Q: The target is the ribonuclease VapC from Alphaproteobacteria, with this sequence: MTEFLDTNVVIYAIEDEGDKRAIARGILARNDLVVSVQTLNEFVSVARRKLRMSWDEIIAIKGLLRTMGVAVVPVSVAAHEHAVALAVRNDIHIYDATIIACALEAGCDTLWTEDLTDGQRFGGLTVRNPFAAA

The starting minibinder is: PSKDERSANRIIRDLVEFSRRAAGEGDEDARELLEWLERRLPVKSAAEMLRVFQEFARRTLAALRRKPSENLKAILFMTVLIILIAKRMLQ

Here is the predicted structure of the unmutated complex.
Amino acid sequence: MTEFLDTNVVIYAIEDEGDKRAIARGILARNDLVVSVQTLNEFVSVARRKLRMSWDEIIAIKGLLRTMGVAVVPVSVAAHEHAVALAVRNDIHIYDATIIACALEAGCDTLWTEDLTDGQRFGGLTVRNPFAAA
Amino acid sequence: PSKDERSANRIIRDLVEFSRRAAGEGDEDARELLEWLERRLPVKSAAEMLRVFQEFARRTLAALRRKPSENLKAILFMTVLIILIAKRMLQ
């Protein structure tokens, strides 16, 4: 069983207050987690712009994810083409579609995210949104 | 207290509460780590915070290397956040 993470899970886990931080930290502690290179790029962008993190801090968090066993997968050409098709069919942002496509290519059965409907399915992938009640 | 000091203190509280819950559920590694940490709290300066939590991270990581543990992963994550804030306070 493999579970894919959206960028917001990492961001909320870093925050020092708010109801979402404990939920996100619990998700990050699970085994068999996967992110894509796009997830990491989005994390770096948000961490710099929104959280005002230094480069050293960002590098430390990326290293911590690796130490905790989070796998990183590329964004392949096939995943990109699939993401475009998903975006067209579902009228969703390309970044959301790319996360879905990468999760499917990695064989994940779960996608942890805030930005999609809890329980929504894309092939064998089920969206879980634990933040809806927060 | 400064913004960073308040932030670090919130994460320290989260870490202690999490560790107490894990220890209460029978997690021996979490219990041992909590006992080590509690003898050294409260920290009195950013420099002490950095020293204490760097050692705590080392101990947590050693336990993780012996066997995987979701509790210890959460403990390590919060510990690294405290370390990063302590380093920022010392700049």

A: Every structure and binding outcome discussed here is a computed prediction, not a measurement.

Q: Binder Leu81, on helix 4, rests against the target's Ile14. What does L81F do?

A: It makes a far poorer predicted binder, with no reliable placement on the target. Phenylalanine is still hydrophobic, but its rigid ring may be too bulky for the space beside Ile14. The starting design remains the current lead.

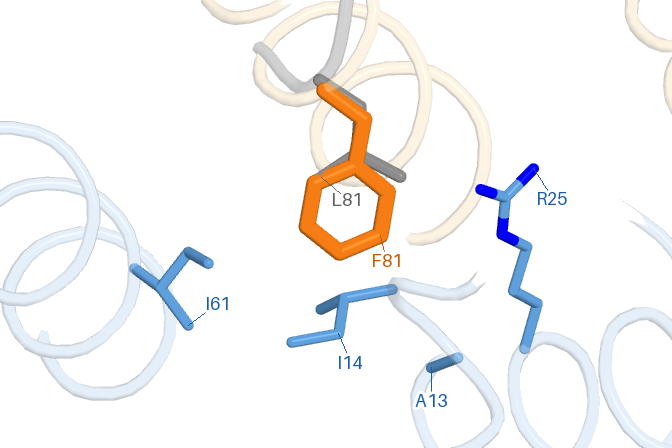
L81F near target Ala13, Ile14, Arg25 and Ile61, with the old side chain in gray, the new one in orange and target residues in blue. Only one of the repeated predictions is pictured each time, with dashes for its possible hydrogen bonds; the text follows the consensus of the predictions, so the two can differ.

Q: On the same helix, Leu76 lies against the target's Leu64. How does L76R fare?

A: Computed binding drops sharply, and no convincing complex emerges. Arginine probably brings a charge to a greasy contact that cannot compensate for its loss of water.

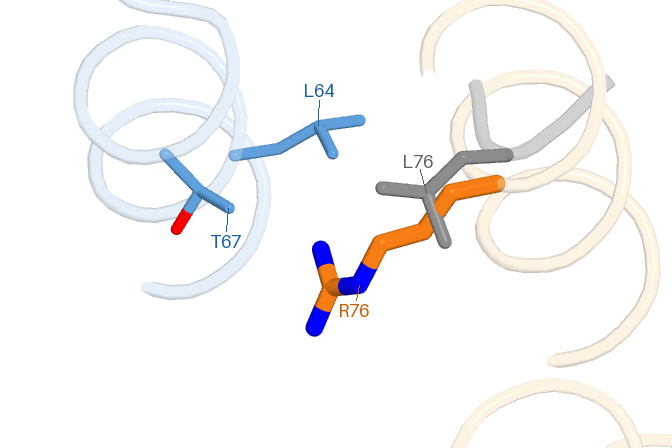
L76R beside target Leu64 and Thr67.

Q: Asp14, on binder helix 1, forms salt bridges with the target's Arg21 and Arg25. What about D14Y?

A: This variant is a much poorer predicted binder, and its position on the target is uncertain. Neutral tyrosine cannot form either salt bridge, so the lost charge is a likely cause, perhaps compounded by bulk.

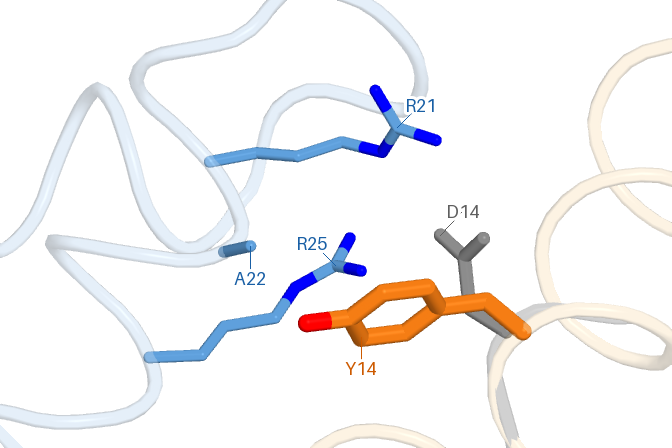
D14Y laid onto the earlier design's pose, with target Arg21, Ala22 and Arg25.

Q: Leu61, on binder helix 3, only grazes the target's Thr67. What happens with L61F?

A: Computed binding goes down steeply, leaving no dependable binding mode. So faint a contact hardly explains that; the ring might disturb the packing of the binder's own helices.

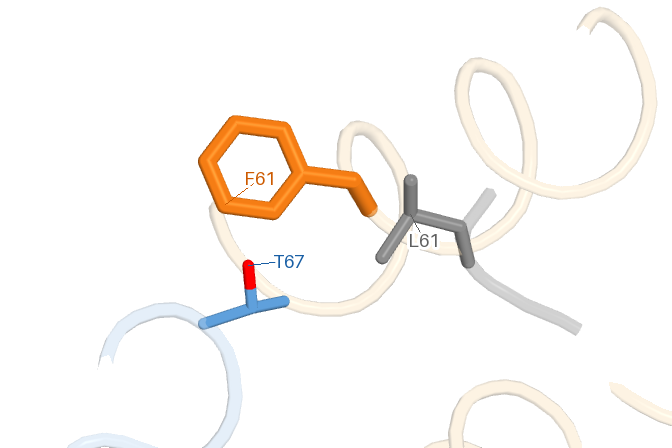
L61F near target Thr67.

Q: Back on helix 4, Ala74 just brushes the target's Ala29. What does A74E give?

A: A better predicted binder, which becomes the current lead. Glu74 reaches over to lie against the target's Arg25. Its negative charge plausibly suits that positive neighbor, although no salt bridge is predicted between them.

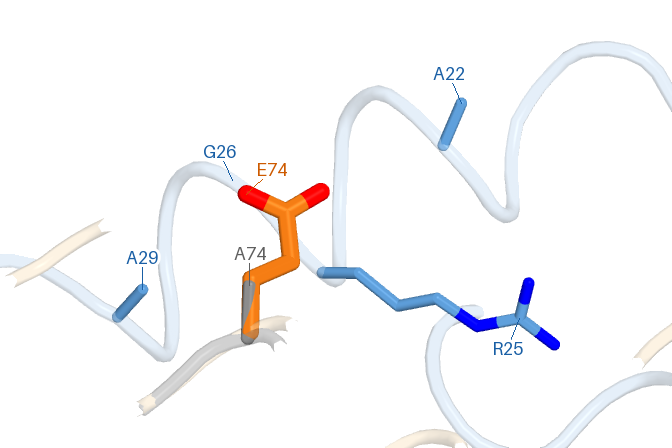
A74E with target Ala22, Arg25, Gly26 and Ala29.

Q: Gln54, on binder helix 3, makes no consistent contact with the target. What comes of Q54E?

A: Computed binding goes up, so the current lead now carries A74E+Q54E. Glu54 has no lasting target contact either, leaving the gain unexplained by the interface. An effect on the binder's fold or overall charge is possible.

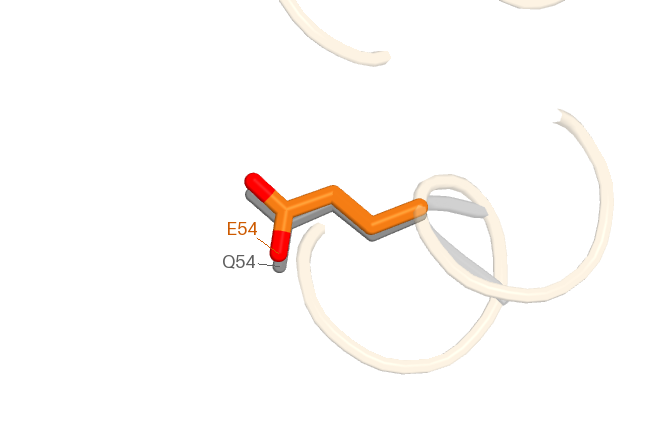
Q54E, with no target residue close enough to be drawn.

Q: Leu84, on binder helix 4, touches the target's Glu57, Ala60 and Ile61. How does L84E compare with the current lead?

A: It is a poorer predicted binder and is set aside. Glu84 keeps only the contact with Ala60. It probably gives up useful hydrophobic packing on Ile61 while placing a like charge near Glu57.

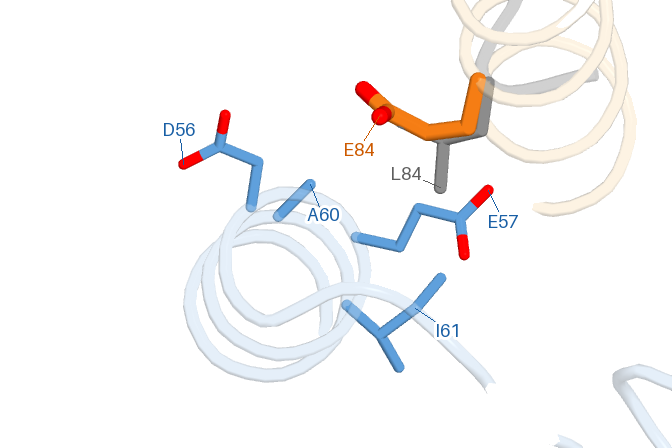
L84E with target Asp56, Glu57, Ala60 and Ile61.

Q: Early in helix 4, Glu70 sits against the target's Ala29 and Arg30. What is the effect of E70F?

A: Computed binding goes down, and the current lead stands. Phe70 leaves both partners and touches the target's Asn31 instead. A large nonpolar ring seems ill suited to this spot, where the target's helix gives way to a polar loop.

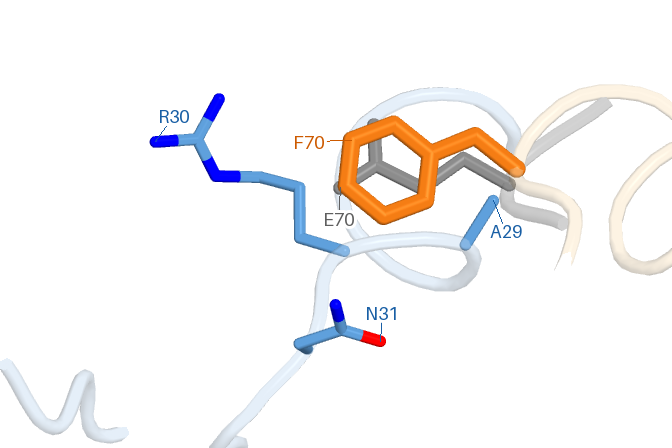
E70F with target Ala29, Arg30 and Asn31.

Q: At the other end of that helix, Arg88 forms a salt bridge with the target's Glu57. And R88K?

A: Predicted binding is about the same, so Arg88 stays. Lys88 keeps the positive charge but scarcely reaches Glu57, suggesting that a close salt bridge is not essential here.

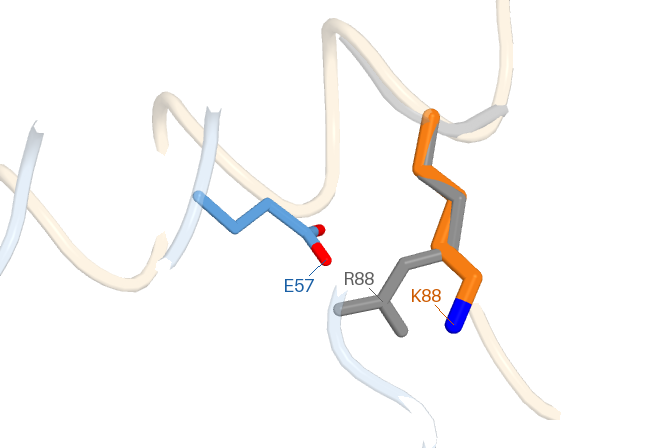
R88K beside target Glu57.

Q: Lys73, on binder helix 4, lies against the target's Ala29 and Met68, and hydrogen-bonds to Asn31 and the backbone of Met68. What does K73E do?

A: The result is a far poorer predicted binder with no trustworthy docked arrangement. Lysine donates hydrogen bonds from the tip of a long chain. Glutamate is shorter and normally only accepts them, so it probably cannot satisfy the same partners, especially a backbone oxygen.

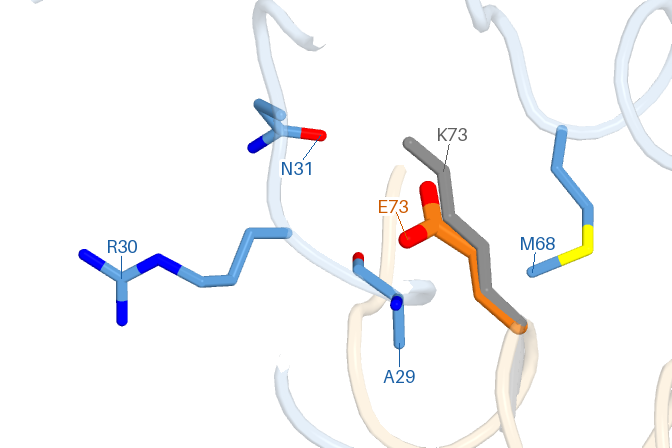
K73E laid onto the earlier design's pose, with target Ala29, Arg30, Asn31 and Met68.

Q: One turn along, Phe77 nestles among the target's Ala13, Ile14, Arg25, Leu28, Leu64 and Met68. How does F77Y turn out?

A: Computed binding falls a long way, and the binder cannot be placed with confidence. Tyrosine adds only a hydroxyl, but in this mostly hydrophobic pocket that group likely lacks room or a hydrogen-bond partner.

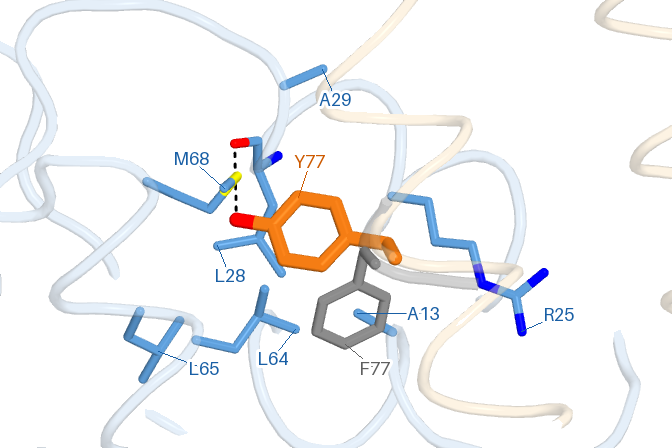
F77Y with target Ala13, Arg25, Leu28, Ala29, Leu64, Leu65 and Met68.

Q: What about F77M, replacing the same ring in that pocket?

A: Computed binding holds roughly level, and the current lead keeps Phe77. Met77 retains the target's Arg25, Leu28, Leu64 and Met68 while losing Ala13 and Ile14. Together, these variants suggest that the pocket needs a well-fitting nonpolar side chain, which need not be aromatic.

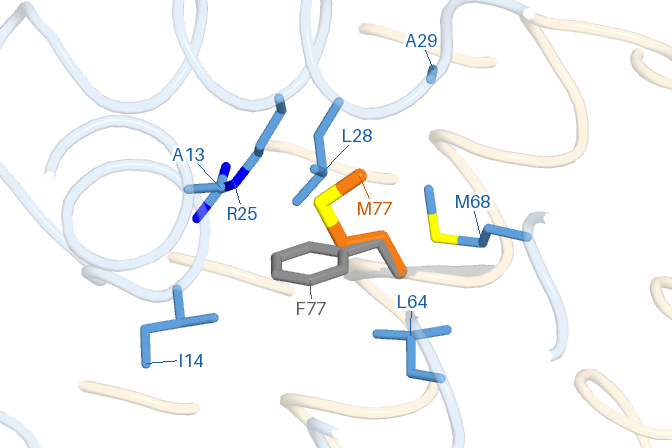
F77M with target Ala13, Ile14, Arg25, Leu28, Ala29, Leu64 and Met68.

Q: Returning to binder Glu70, against the target's Ala29 and Arg30, what does E70N give?

A: A comparable predicted binder, so the mutation is not carried forward. Asn70 touches only Ala29. Neither the negative charge nor the Arg30 contact appears necessary, which points to phenylalanine's bulk or nonpolar character as its drawback here.

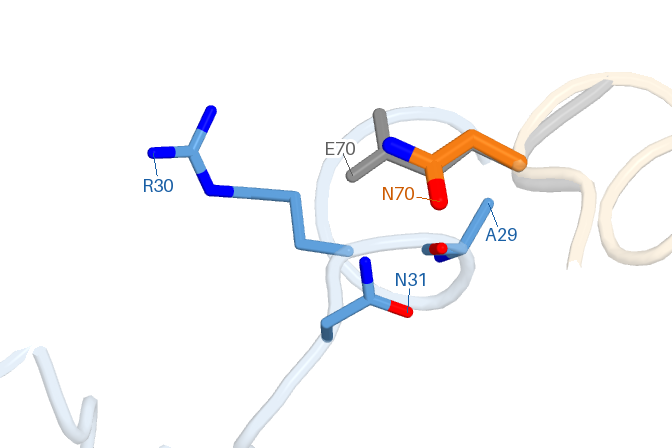
E70N with target Ala29, Arg30 and Asn31.

Q: The current lead's Glu74 lies against the target's Arg25. What happens with E74F?

A: Computed binding goes down drastically, with no credible model of the complex. Losing the charge is unlikely to be the whole reason, since the starting design docks with alanine here. The ring probably crowds the target's helix where a flexible glutamate fits.

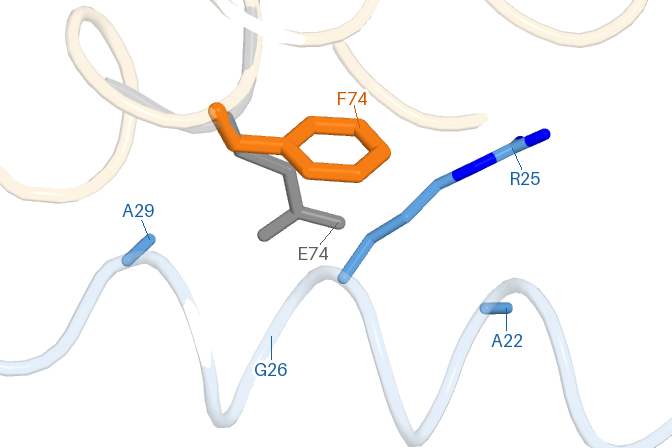
E74F laid onto the earlier design's pose, with target Ala22, Arg25, Gly26 and Ala29.

Q: Ser7, on binder helix 1, touches and hydrogen-bonds to the target's loop residue Asp16. How does S7M do?

A: Predicted binding is essentially unchanged, and Ser7 stays. Met7 still touches Asp16 but makes no hydrogen bond, and binder Arg10 also loses its bond to the Asp16 backbone. Those bonds may add little, or methionine's packing may offset their loss.

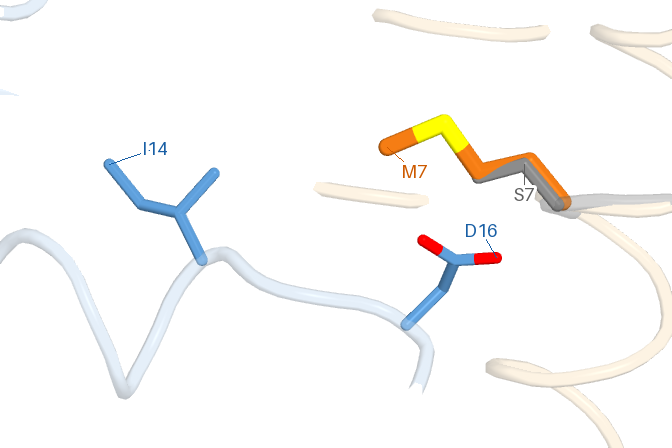
S7M with target Ile14 and Asp16.

Q: Arg10 itself lies against the target's Asp16, forming a salt bridge as well as that backbone hydrogen bond. What about R10M?

A: It is neither a clearly better nor a clearly poorer predicted binder, so the current lead is unchanged. Met10 keeps the packing on Asp16 without either polar interaction. Water may compete for those interactions, limiting their net value.

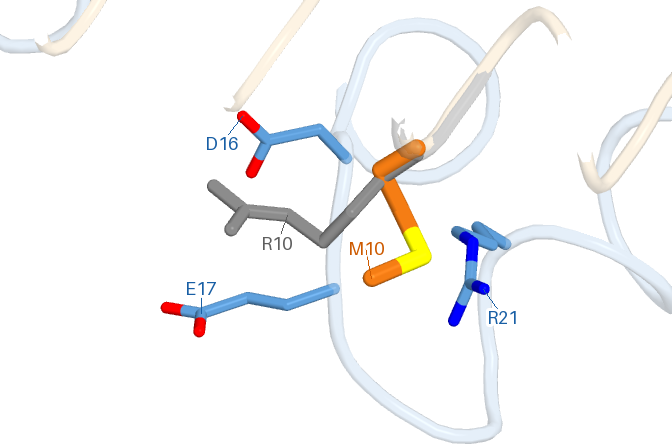
R10M with target Asp16, Glu17 and Arg21.

Q: Which design comes out best overall?

A: The one carrying A74E+Q54E, a far better predicted binder than the start, with a confidently modelled interface. Its sequence is: PSKDERSANRIIRDLVEFSRRAAGEGDEDARELLEWLERRLPVKSAAEMLRVFEEFARRTLAALRRKPSENLKEILFMTVLIILIAKRMLQ

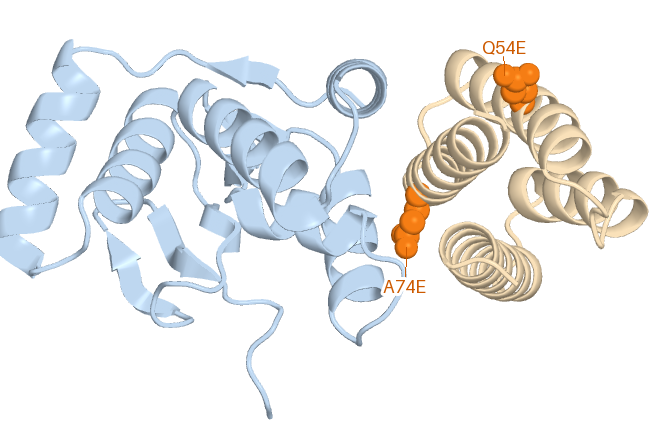
The whole final complex, with the target in pale blue, the binder in pale orange and the side chains that differ from the start as orange spheres.

Q: What does this target want from a binder?

A: The predictions favor a hydrophobic face on binder helix 4, flanked by well-placed polar groups. Phenylalanine or methionine at position 77 fills the pocket around the target's Leu28, Leu64 and Met68. Leucines at binder positions 76, 81 and 84 cover the target's Leu64, Ile14 and Ile61, respectively. Binder Val80 and Met78 add packing, though neither is varied here.

Around that face, they favor lysine at binder position 73 to hydrogen-bond with the target's Asn31 and Met68 backbone, aspartate at 14 to pair with its Arg21 and Arg25, and glutamate at 74 beside Arg25. Glutamate at 54 also helps computed binding, for unclear reasons. The binder's edges are more forgiving, accepting methionine at 7 or 10, asparagine at 70 and lysine at 88.

The changes to avoid, by these predictions, are arginine at binder position 76, glutamate at 73 or 84, a hydroxyl on the ring at 77, and new aromatic rings at 14, 61, 70, 74 or 81.